# Editing a nanobody against a phosphocholine cytidylyltransferase family protein

Target, from the Bacteroidota/Chlorobiota group: MTTAVILAAGTATRLRPLTNNIPKCLLKVGGKSLLQRNLESLKDNCIQRVVIVTGFLEEMIHAAVRSMNLGLEVEFITNPAYDQTNNNHSLWLARPAVSGHDIVLLDADILFDRRILSHLLASTHDDALVIRRSDSLGHEEIKCELDANDAVLHIGKHLDPRTSAGESLGIEKFSAHTSTKLFDVLSRRHVINEFYEASFQEVIDAGATIYAVDSRGLPCAEIDTPDDLQHADELAKKLT

Starting nanobody (VHH): EVQLVESGGGLVQAGGSLRLSCVASGITLDDDIMAWYRQPPGNERDWVATIFERLTKYADSVKGRFTVSRDNAKNTLYLQMNSLEPEDTATYYCWDNGKNIWGQGTLVTVSS

Predicted starting complex, target first:
Amino acid sequence: MTTAVILAAGTATRLRPLTNNIPKCLLKVGGKSLLQRNLESLKDNCIQRVVIVTGFLEEMIHAAVRSMNLGLEVEFITNPAYDQTNNNHSLWLARPAVSGHDIVLLDADILFDRRILSHLLASTHDDALVIRRSDSLGHEEIKCELDANDAVLHIGKHLDPRTSAGESLGIEKFSAHTSTKLFDVLSRRHVINEFYEASFQEVIDAGATIYAVDSRGLPCAEIDTPDDLQHADELAKKLT
Amino acid sequence: EVQLVESGGGLVQAGGSLRLSCVASGITLDDDIMAWYRQPPGNERDWVATIFERLTKYADSVKGRFTVSRDNAKNTLYLQMNSLEPEDTATYYCWDNGKNIWGQGTLVTVSS
């Protein structure tokens, strides 16, 4: 039984002034919030249990999920230190609900075609993350270097764009076995202010194999800036 | 064709009160997120207040003095501004999350 984890605790300073006082995941694109789209994609892929890690303005997120009335089993976990911690800590806080389960991990700030999630879940690899392949990567993307079989060798923002195959989109699945190992790594790393990809890297270094699954050119975008939000309405018209 | 129109601005003495209205046309307001922002002369647009269903939130600079409310039957968002200070001088805008649209603004000038 697969449980989804949505990390929705953080602040969104780059979308000021809009996000000073609205959780980024509740901004609407094409008439639906990012959170609603994520939850609908999970439901459409037969995932019924969802853990949402909240923090900034969490009561608004609670109310929004209630109003959506999607029939999902939703558990909220609070990160009370959302303003002093990073997404690895938020992921760590989900451990009581999800460690040792098959999990799907979603960032709350990506707009994506639901078929991207469908392809990830249909992959025969039990441990995988979605990559958007690119030969024009910059320095700000979370990059991946792959072996000849599309197993992830290295993942991180610091990687050389010229040797990287693409960017990680913040859409992952992990088997129960690998999720146990991931939360063992997080037990030590959750106190470090860093992205959770550093914990993925340690799990890989310890012998796990996580594969890259191509987005296949399907529409997706991280919503970080006002320009992103404006372009997101056009992108939403292309989603299924 | 979808529009938000603010009104109720004007000149007021420090310590006074104003009530701003934001009337929606081309859409029906519901319980989704709406907000008030303001742009002081020569400055960037700043957040003032947000309403979502019955939840309200306020910027620290206006907390206790301003009240946001919504009347869905009148398709209108309100901002009650009390104990106005010269620092509240700004053009006030309403914003609707559902359509990601702004009103054209209403000027509030608070004289000392």
């Amino acid at each position: 039984m697969t449980t989804a984890v949505i990390l929705a605790a953080g602040t969104a300073t780059r979308l000021r002034p809009l996000t000073n006082n609205i959780p980024k995941c509740l901004l609407k694109v094409g008439g639906k919030s990012l959170l609603q789209r994520n939850l609908e994609s999970l439901k459409d892929n037969c995932i019924q249990r969802v853990v949402i890690v909240t923090g900034f303005l969490e009561e608004m997120i609670h109310a929004a999920v209630r109003s959506m009335n999607l029939g999902l089993e939703v558990e909220f976990i609070t990160n009370p230190a959302y303003d002093q911690t990073n997404n690895n800590h938020s992921l760590w806080l989900a451990r009581p609900a999800v460690s040792g389960h098959d999990i799907v991990l979603l960032d709350a700030d990506i707009l994506f075609d639901r078929r991207i999630l469908s392809h990830l879940l249909a992959s025969t690899h039990d441990d995988a993350l979605v990559i958007r392949r690119s030969d024009s990567l910059g320095h700000e993307e979370i990059k991946c270097e792959l072996d000849a079989n599309d197993a992830v060798l290295h993942i991180g923002k610091h990687l050389d764009p010229r040797t990287s195959a693409g960017e990680s989109l913040g859409i992952e699945k992990f088997s129960a076995h690998t999720s146990t190992k991931l939360f063992d790594v997080l037990s030590r790393r959750h106190v470090i202010n860093e992205f959770y990809e550093a914990s993925f890297q340690e799990v890989i270094d310890a012998g796990a194999t996580i594969y890259a699954v191509d987005s296949r050119g399907l529409p997706c975008a991280e919503i970080d800036t006002p320009d992103d939000l404006q372009h997101a309405d056009e992108l939403a018209k292309k989603l299924t | 064709e979808v529009q938000l129109v603010e009104s109720g601005g004007g000149l007021v003495q420090a310590g006074g009160s104003l009530r701003l209205s934001c009337v929606a046309s081309g859409i029906t307001l519901d319980d989704d997120i709406m907000a008030w922002y303001r742009q002081p002369p020569g400055n960037e647009r700043d957040w003032v207040a947000t309403i979502f269903e019955r939840l309200t939130k306020y910027a620290d600079s206006v907390k206790g003095r301003f009240t946001v409310s919504r009347d869905n039957a009148k398709n209108t968002l309100y901002l009650q501004m009390n104990s106005l200070e010269p620092e509240d001088t700004a053009t006030y805008y309403c914003w609707d999350n559902g359509k990601n649209i702004w009103g054209q603004g209403t000027l509030v000038t608070v004289s000392s």

The site comprised target P17, L18, N20, L26, E59, M60, A63, A64, R66 and L229 in helices, and N21, I22, L27, K28 and L57 in loops. The binder met it with all three CDRs and framework residues Y37, W47 and W102. Numbering is sequential along each chain.

All structures and binding effects here were computed, and none was tested experimentally. Each round edited the baseline, the best design up to that point, and was compared with it.

## Round 1

F52->W in CDR2 was predicted to diminish binding sharply. Binder F52 had rested against target M60, A63 and A64, whereas the variant had no reliable placement. The larger indole may not have fitted against this helix face.

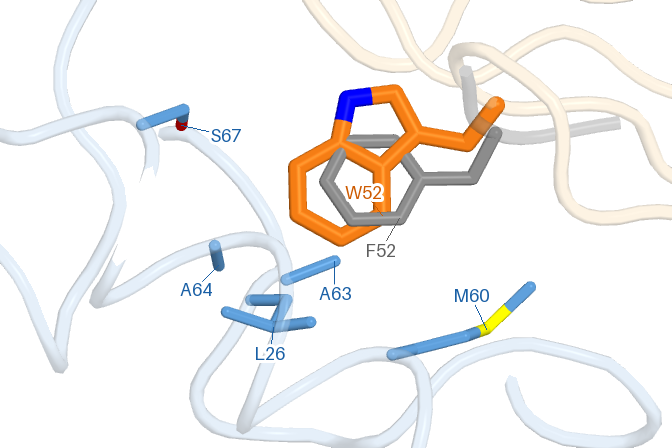
F52->W near target M60, A63 and A64, with the old side chain gray, the new one orange and target residues blue. Throughout, dashed lines are the polar contacts of just the one model drawn; only those that persist from model to model count as bonds in the text.

## Round 2

With K57->Y in CDR2, the modelled interface improved. The lysine had contacted target L57 and formed a salt bridge with target E59. Tyrosine gave up that bridge but lay against both L57 and M60, suggesting that covering these nonpolar side chains was worth more than the charge pair. This design became the baseline.

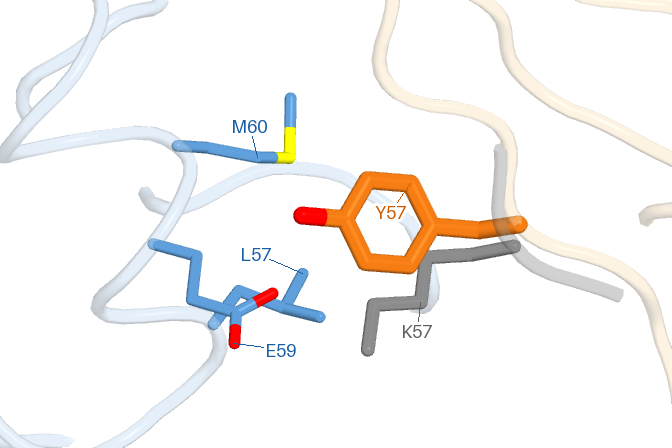
K57->Y beside target L57, E59 and M60.

## Round 3

The predicted effect of I33->L/F52->H/E53->G/Y57->I was strongly negative, and no dependable pose emerged. Binder I33 in CDR1 had contacted target I22, L26 and M60, while E53 in CDR2 had hydrogen-bonded to target S67. Since binder F52 and Y57 also touched M60, three of its partners changed at once. That may have disrupted the packing, though no single edit could be blamed.

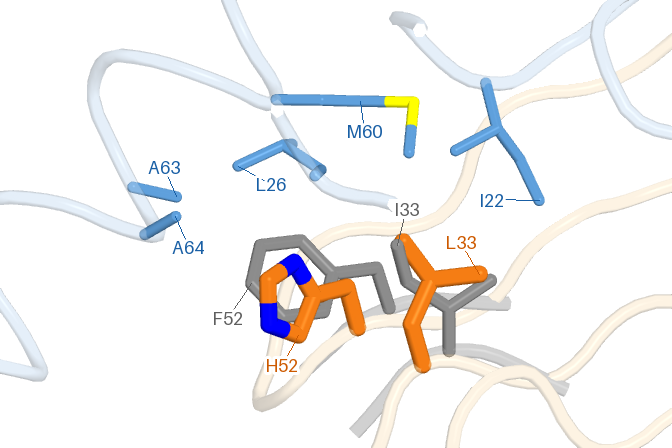
F52->H and I33->L with target I22, L26, M60, A63 and A64.

## Round 4

D30->E/D32->E/T56->L/K99->E was predicted to boost binding. In CDR1, E32 kept the salt bridge to target K28, though not the aspartate's additional packing. Binder positions 30, 56 and 99 had no persistent target contact before or after. Unedited N97 in CDR3 gained contact with target I22, but the contacts did not clearly explain the gain. All four edits entered the baseline.

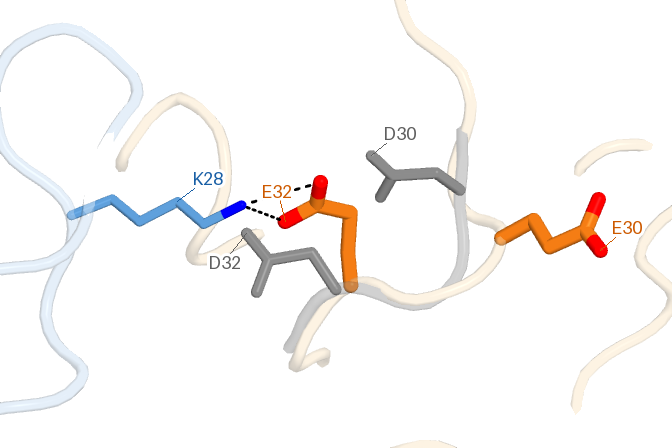
D32->E and D30->E, shown with target K28.

## Round 5

I33->V/Y57->W/W95->E/N100->W was predicted to destabilize the complex severely, and the binder could not be placed with confidence. In CDR3, W95 had covered target L18 and L27, while N100 only grazed L18 and L229. A carboxylate would be a poor partner for those leucines, although the smaller residue at binder 33 and the two new tryptophans could also have contributed.

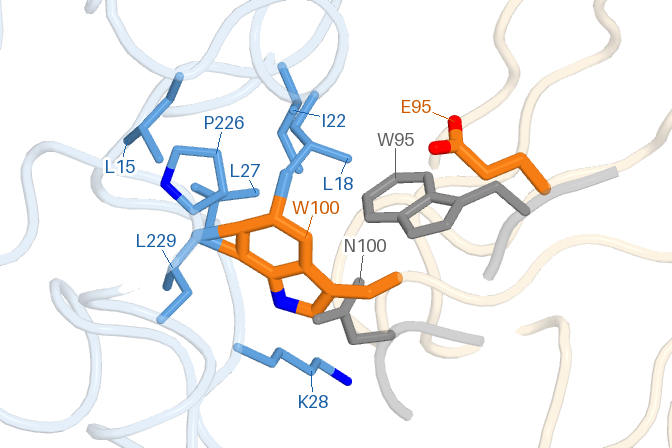
N100->W and W95->E near target L18, L27 and L229.

## Round 6

Y57->S was predicted to be deleterious. The binder's tyrosine had spanned target L57 and M60, but serine held no lasting contact. It was probably too short to reach them, so a hydroxyl alone could not replace the tyrosine.

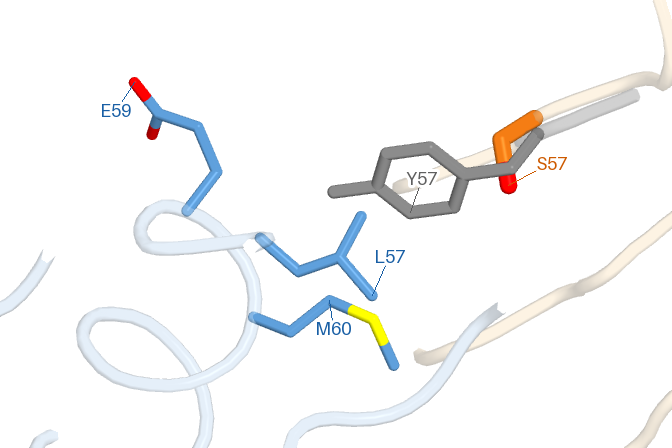
Y57->S beside target L57, E59 and M60.

## Round 7

After T50->Y/N97->I/N100->M, the modelled interface deteriorated greatly, leaving no trustworthy pose. Binder T50 in CDR2 had hydrogen-bonded to target N21, and binder N97 to the backbone of target L26 and K28. Isoleucine cannot make side-chain hydrogen bonds, and tyrosine is much bulkier than threonine. Either could have mattered, as could the edit at the lightly engaged position 100.

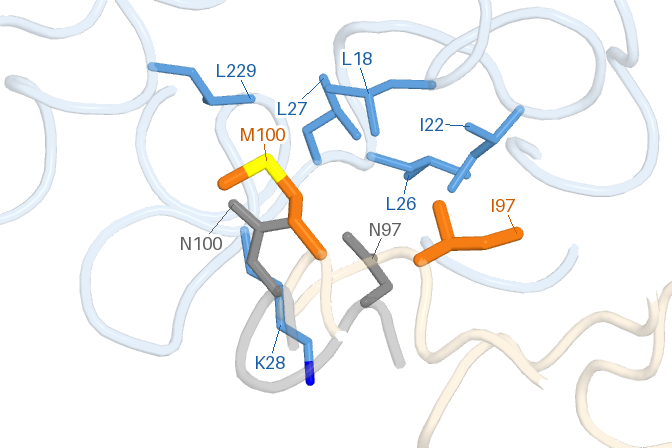
N97->I and N100->M near target L18, L26, K28 and L229.

## Round 8

For Y57->F, the predicted effect was negative. Phenylalanine contacted target L57 and M60 just as tyrosine had, so the contacts did not explain the loss. The missing hydroxyl appeared to matter, although no hydrogen bond to the target had been seen for it.

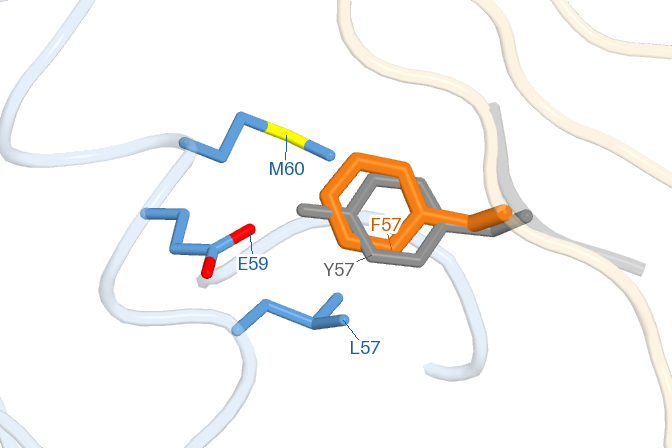
Y57->F beside target L57, E59 and M60.

## Round 9

I33->K/F52->W/Y57->W was predicted to be highly deleterious. The binder adopted a different pose, and all three positions left target M60. Binder K33 formed a salt bridge with target D233 and a hydrogen bond to the L229 backbone. W52 lay against target L18, L27 and L229, while W57 met P226 and Q230 and hydrogen-bonded to D227. These new contacts apparently did not compensate for the original arrangement.

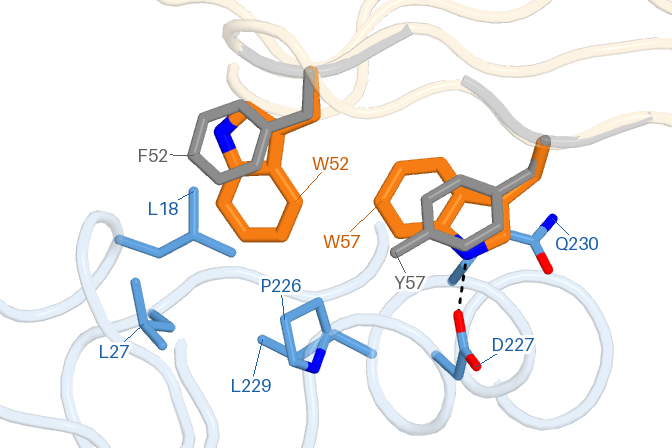
F52->W and Y57->W near target L18, L27, P226, D227, L229 and Q230, with the old binder superposed on the new pose.

## Round 10

L55->V in CDR2 was predicted to diminish binding greatly. Both residues contacted target E59 and M60, so a change of partners could not account for the loss. The shorter, beta-branched valine may have fitted the helix less snugly or altered the binder's loop.

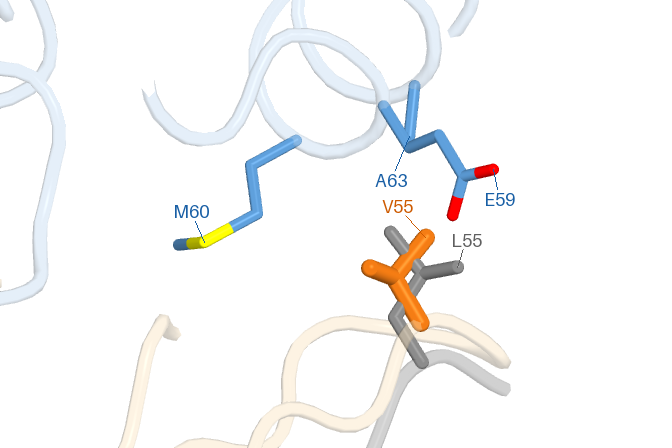
L55->V near target E59, M60 and A63.

## Round 11

The modelled interface deteriorated with Y57->R. Arginine retained contact with target L57 but lost M60 and made no salt bridge to E59. As with the original lysine, a flexible, charged chain seemed to cover this patch less well than tyrosine.

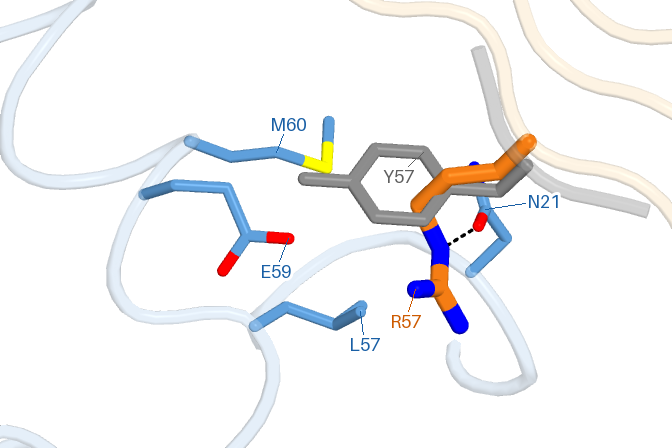
Y57->R with target N21, L57, E59 and M60.

## Round 12

T50->I/L55->E/Y57->H/W95->R had a large negative predicted effect and yielded no credible pose. The edits removed the hydroxyl suited to target N21 and replaced the tyrosine over L57 and M60. In the baseline pose, they would also have put an acid beside target E59 and a positive charge against L18 and L27. These possible costs could not be separated.

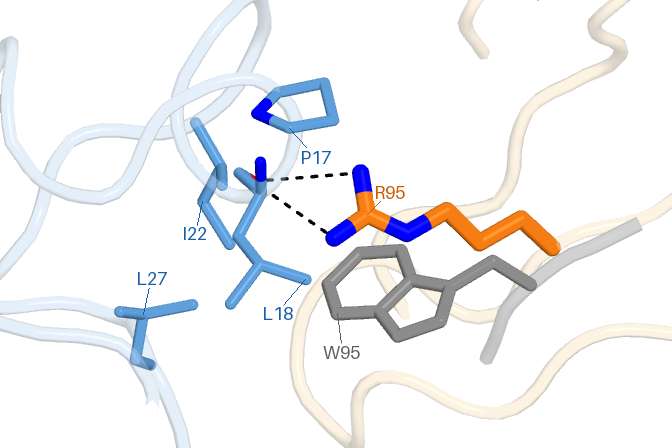
W95->R near target P17, L18, I22 and L27.

## Round 13

E32->G/L55->F/G98->S was predicted to destabilize the complex markedly, and the binder's placement became uncertain. Glycine could not maintain the salt bridge to target K28, and phenylalanine may have crowded target E59 and M60. Binder G98 in CDR3 had only brushed K28. Which edit mattered most remained unresolved.

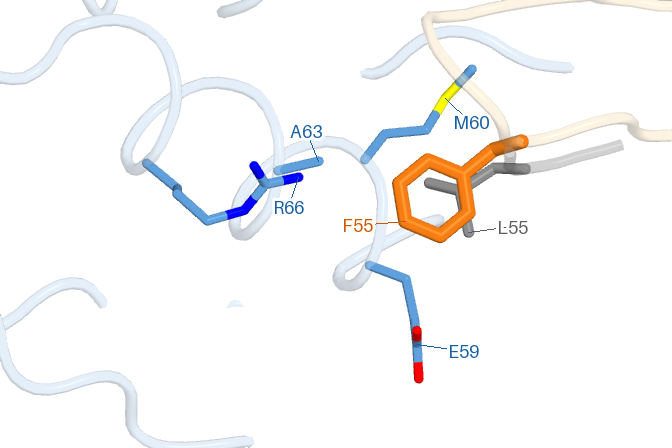
L55->F near target E59, M60, A63 and R66.

## Round 14

With E32->N/E53->D/Y57->G/N100->F, predicted binding was greatly diminished. Binder F100 settled against target L18 and L229, and N97 gained target L27. However, N32 lost the K28 salt bridge, and G57 gave up target L57 and M60, merely skimming N21. D53 stayed marginal near target A63. The losses at binder 32 and 57 plausibly outweighed the added packing.

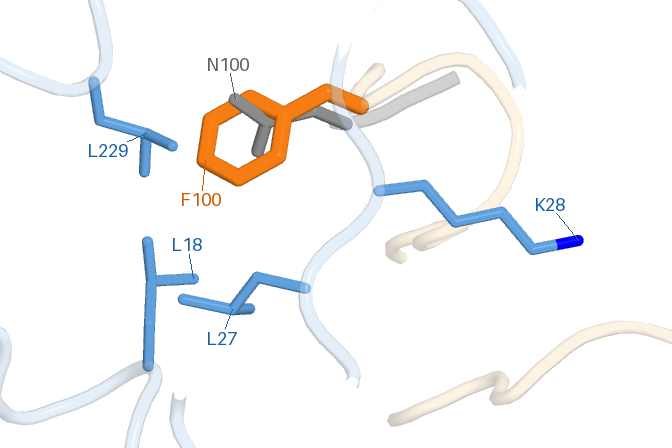
N100->F with target L18, L27, K28 and L229.

## Round 15

D31->G/E53->L/R54->E was predicted to be beneficial. Binder E53 had only grazed target A63 and S67, whereas leucine packed against A63, a suitably nonpolar partner. Neighbouring E54 gained a faint contact with target R66, where an acid might be more welcome than arginine. Position 31 in CDR1 had no stable contact either way. No edit was isolated, and all three joined the baseline.

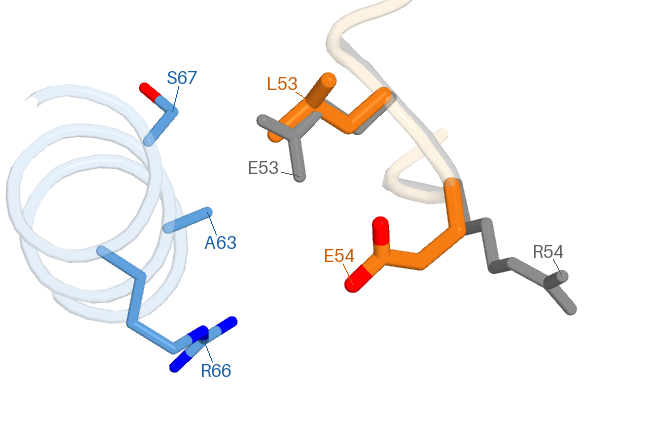
E53->L and R54->E near target A63, R66 and S67.

## Round 16

F52->W/L55->N/Y57->M/N97->V was predicted to destabilize the complex. The pose shifted, taking binder W52 to target L18, V29, L229 and A232. N55 contacted target L27 and K28 and hydrogen-bonded to the K28 backbone, while M57 met I22 and V97 met P17. Giving up the CDR2 packing on target M60 and the backbone bonds of binder N97 probably cost more than these contacts returned.

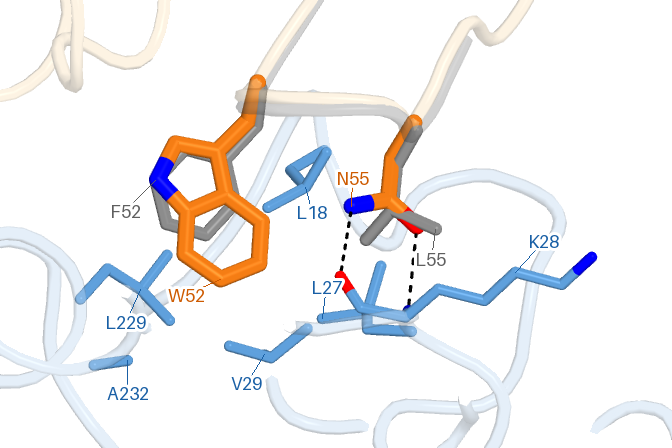
F52->W and L55->N near target L18, L27, K28, V29, L229 and A232, with the old binder superposed on the new pose.

## The final design

The best design came from round 15 and carried D30->E/D31->G/D32->E/E53->L/R54->E/T56->L/K57->Y/K99->E. It was predicted to bind far better than the starting nanobody, with moderate confidence in the modelled interface.

Final sequence: EVQLVESGGGLVQAGGSLRLSCVASGITLEGEIMAWYRQPPGNERDWVATIFLELLYYADSVKGRFTVSRDNAKNTLYLQMNSLEPEDTATYYCWDNGENIWGQGTLVTVSS

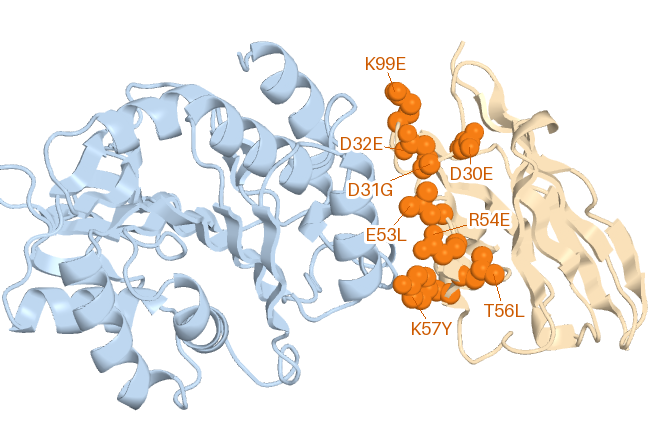
The whole final complex, with the target pale blue, the binder pale orange and side chains that differ from the start as orange spheres.

## What the predictions favor

The predictions favor closely fitted nonpolar side chains around target M60, supplied by binder I33, F52, L55 and Y57. Single edits gave the clearest evidence: phenylalanine was preferred to tryptophan at 52, leucine to valine at 55, and tyrosine to lysine, serine, phenylalanine and arginine at 57. Leucine at 53 extended the packing to target A63, though it was only tried alongside other edits.

Elsewhere, support came from retained contacts and grouped edits. Binder W95 and W102 covered target L18, with W95 also reaching L27. Y37 and W47 met the P17 to N21 stretch. The polar anchors were an acid at binder 32 for target K28, the hydroxyls of T50 and Y37 for target N21, and the N97 amide for the backbone of target L26 and K28.

The predictions argue against enlarging binder 52 or shortening 55 or 57. More tentatively, they disfavor charges at 33 or 95 and removal of the polar anchors, even when new contacts appear elsewhere.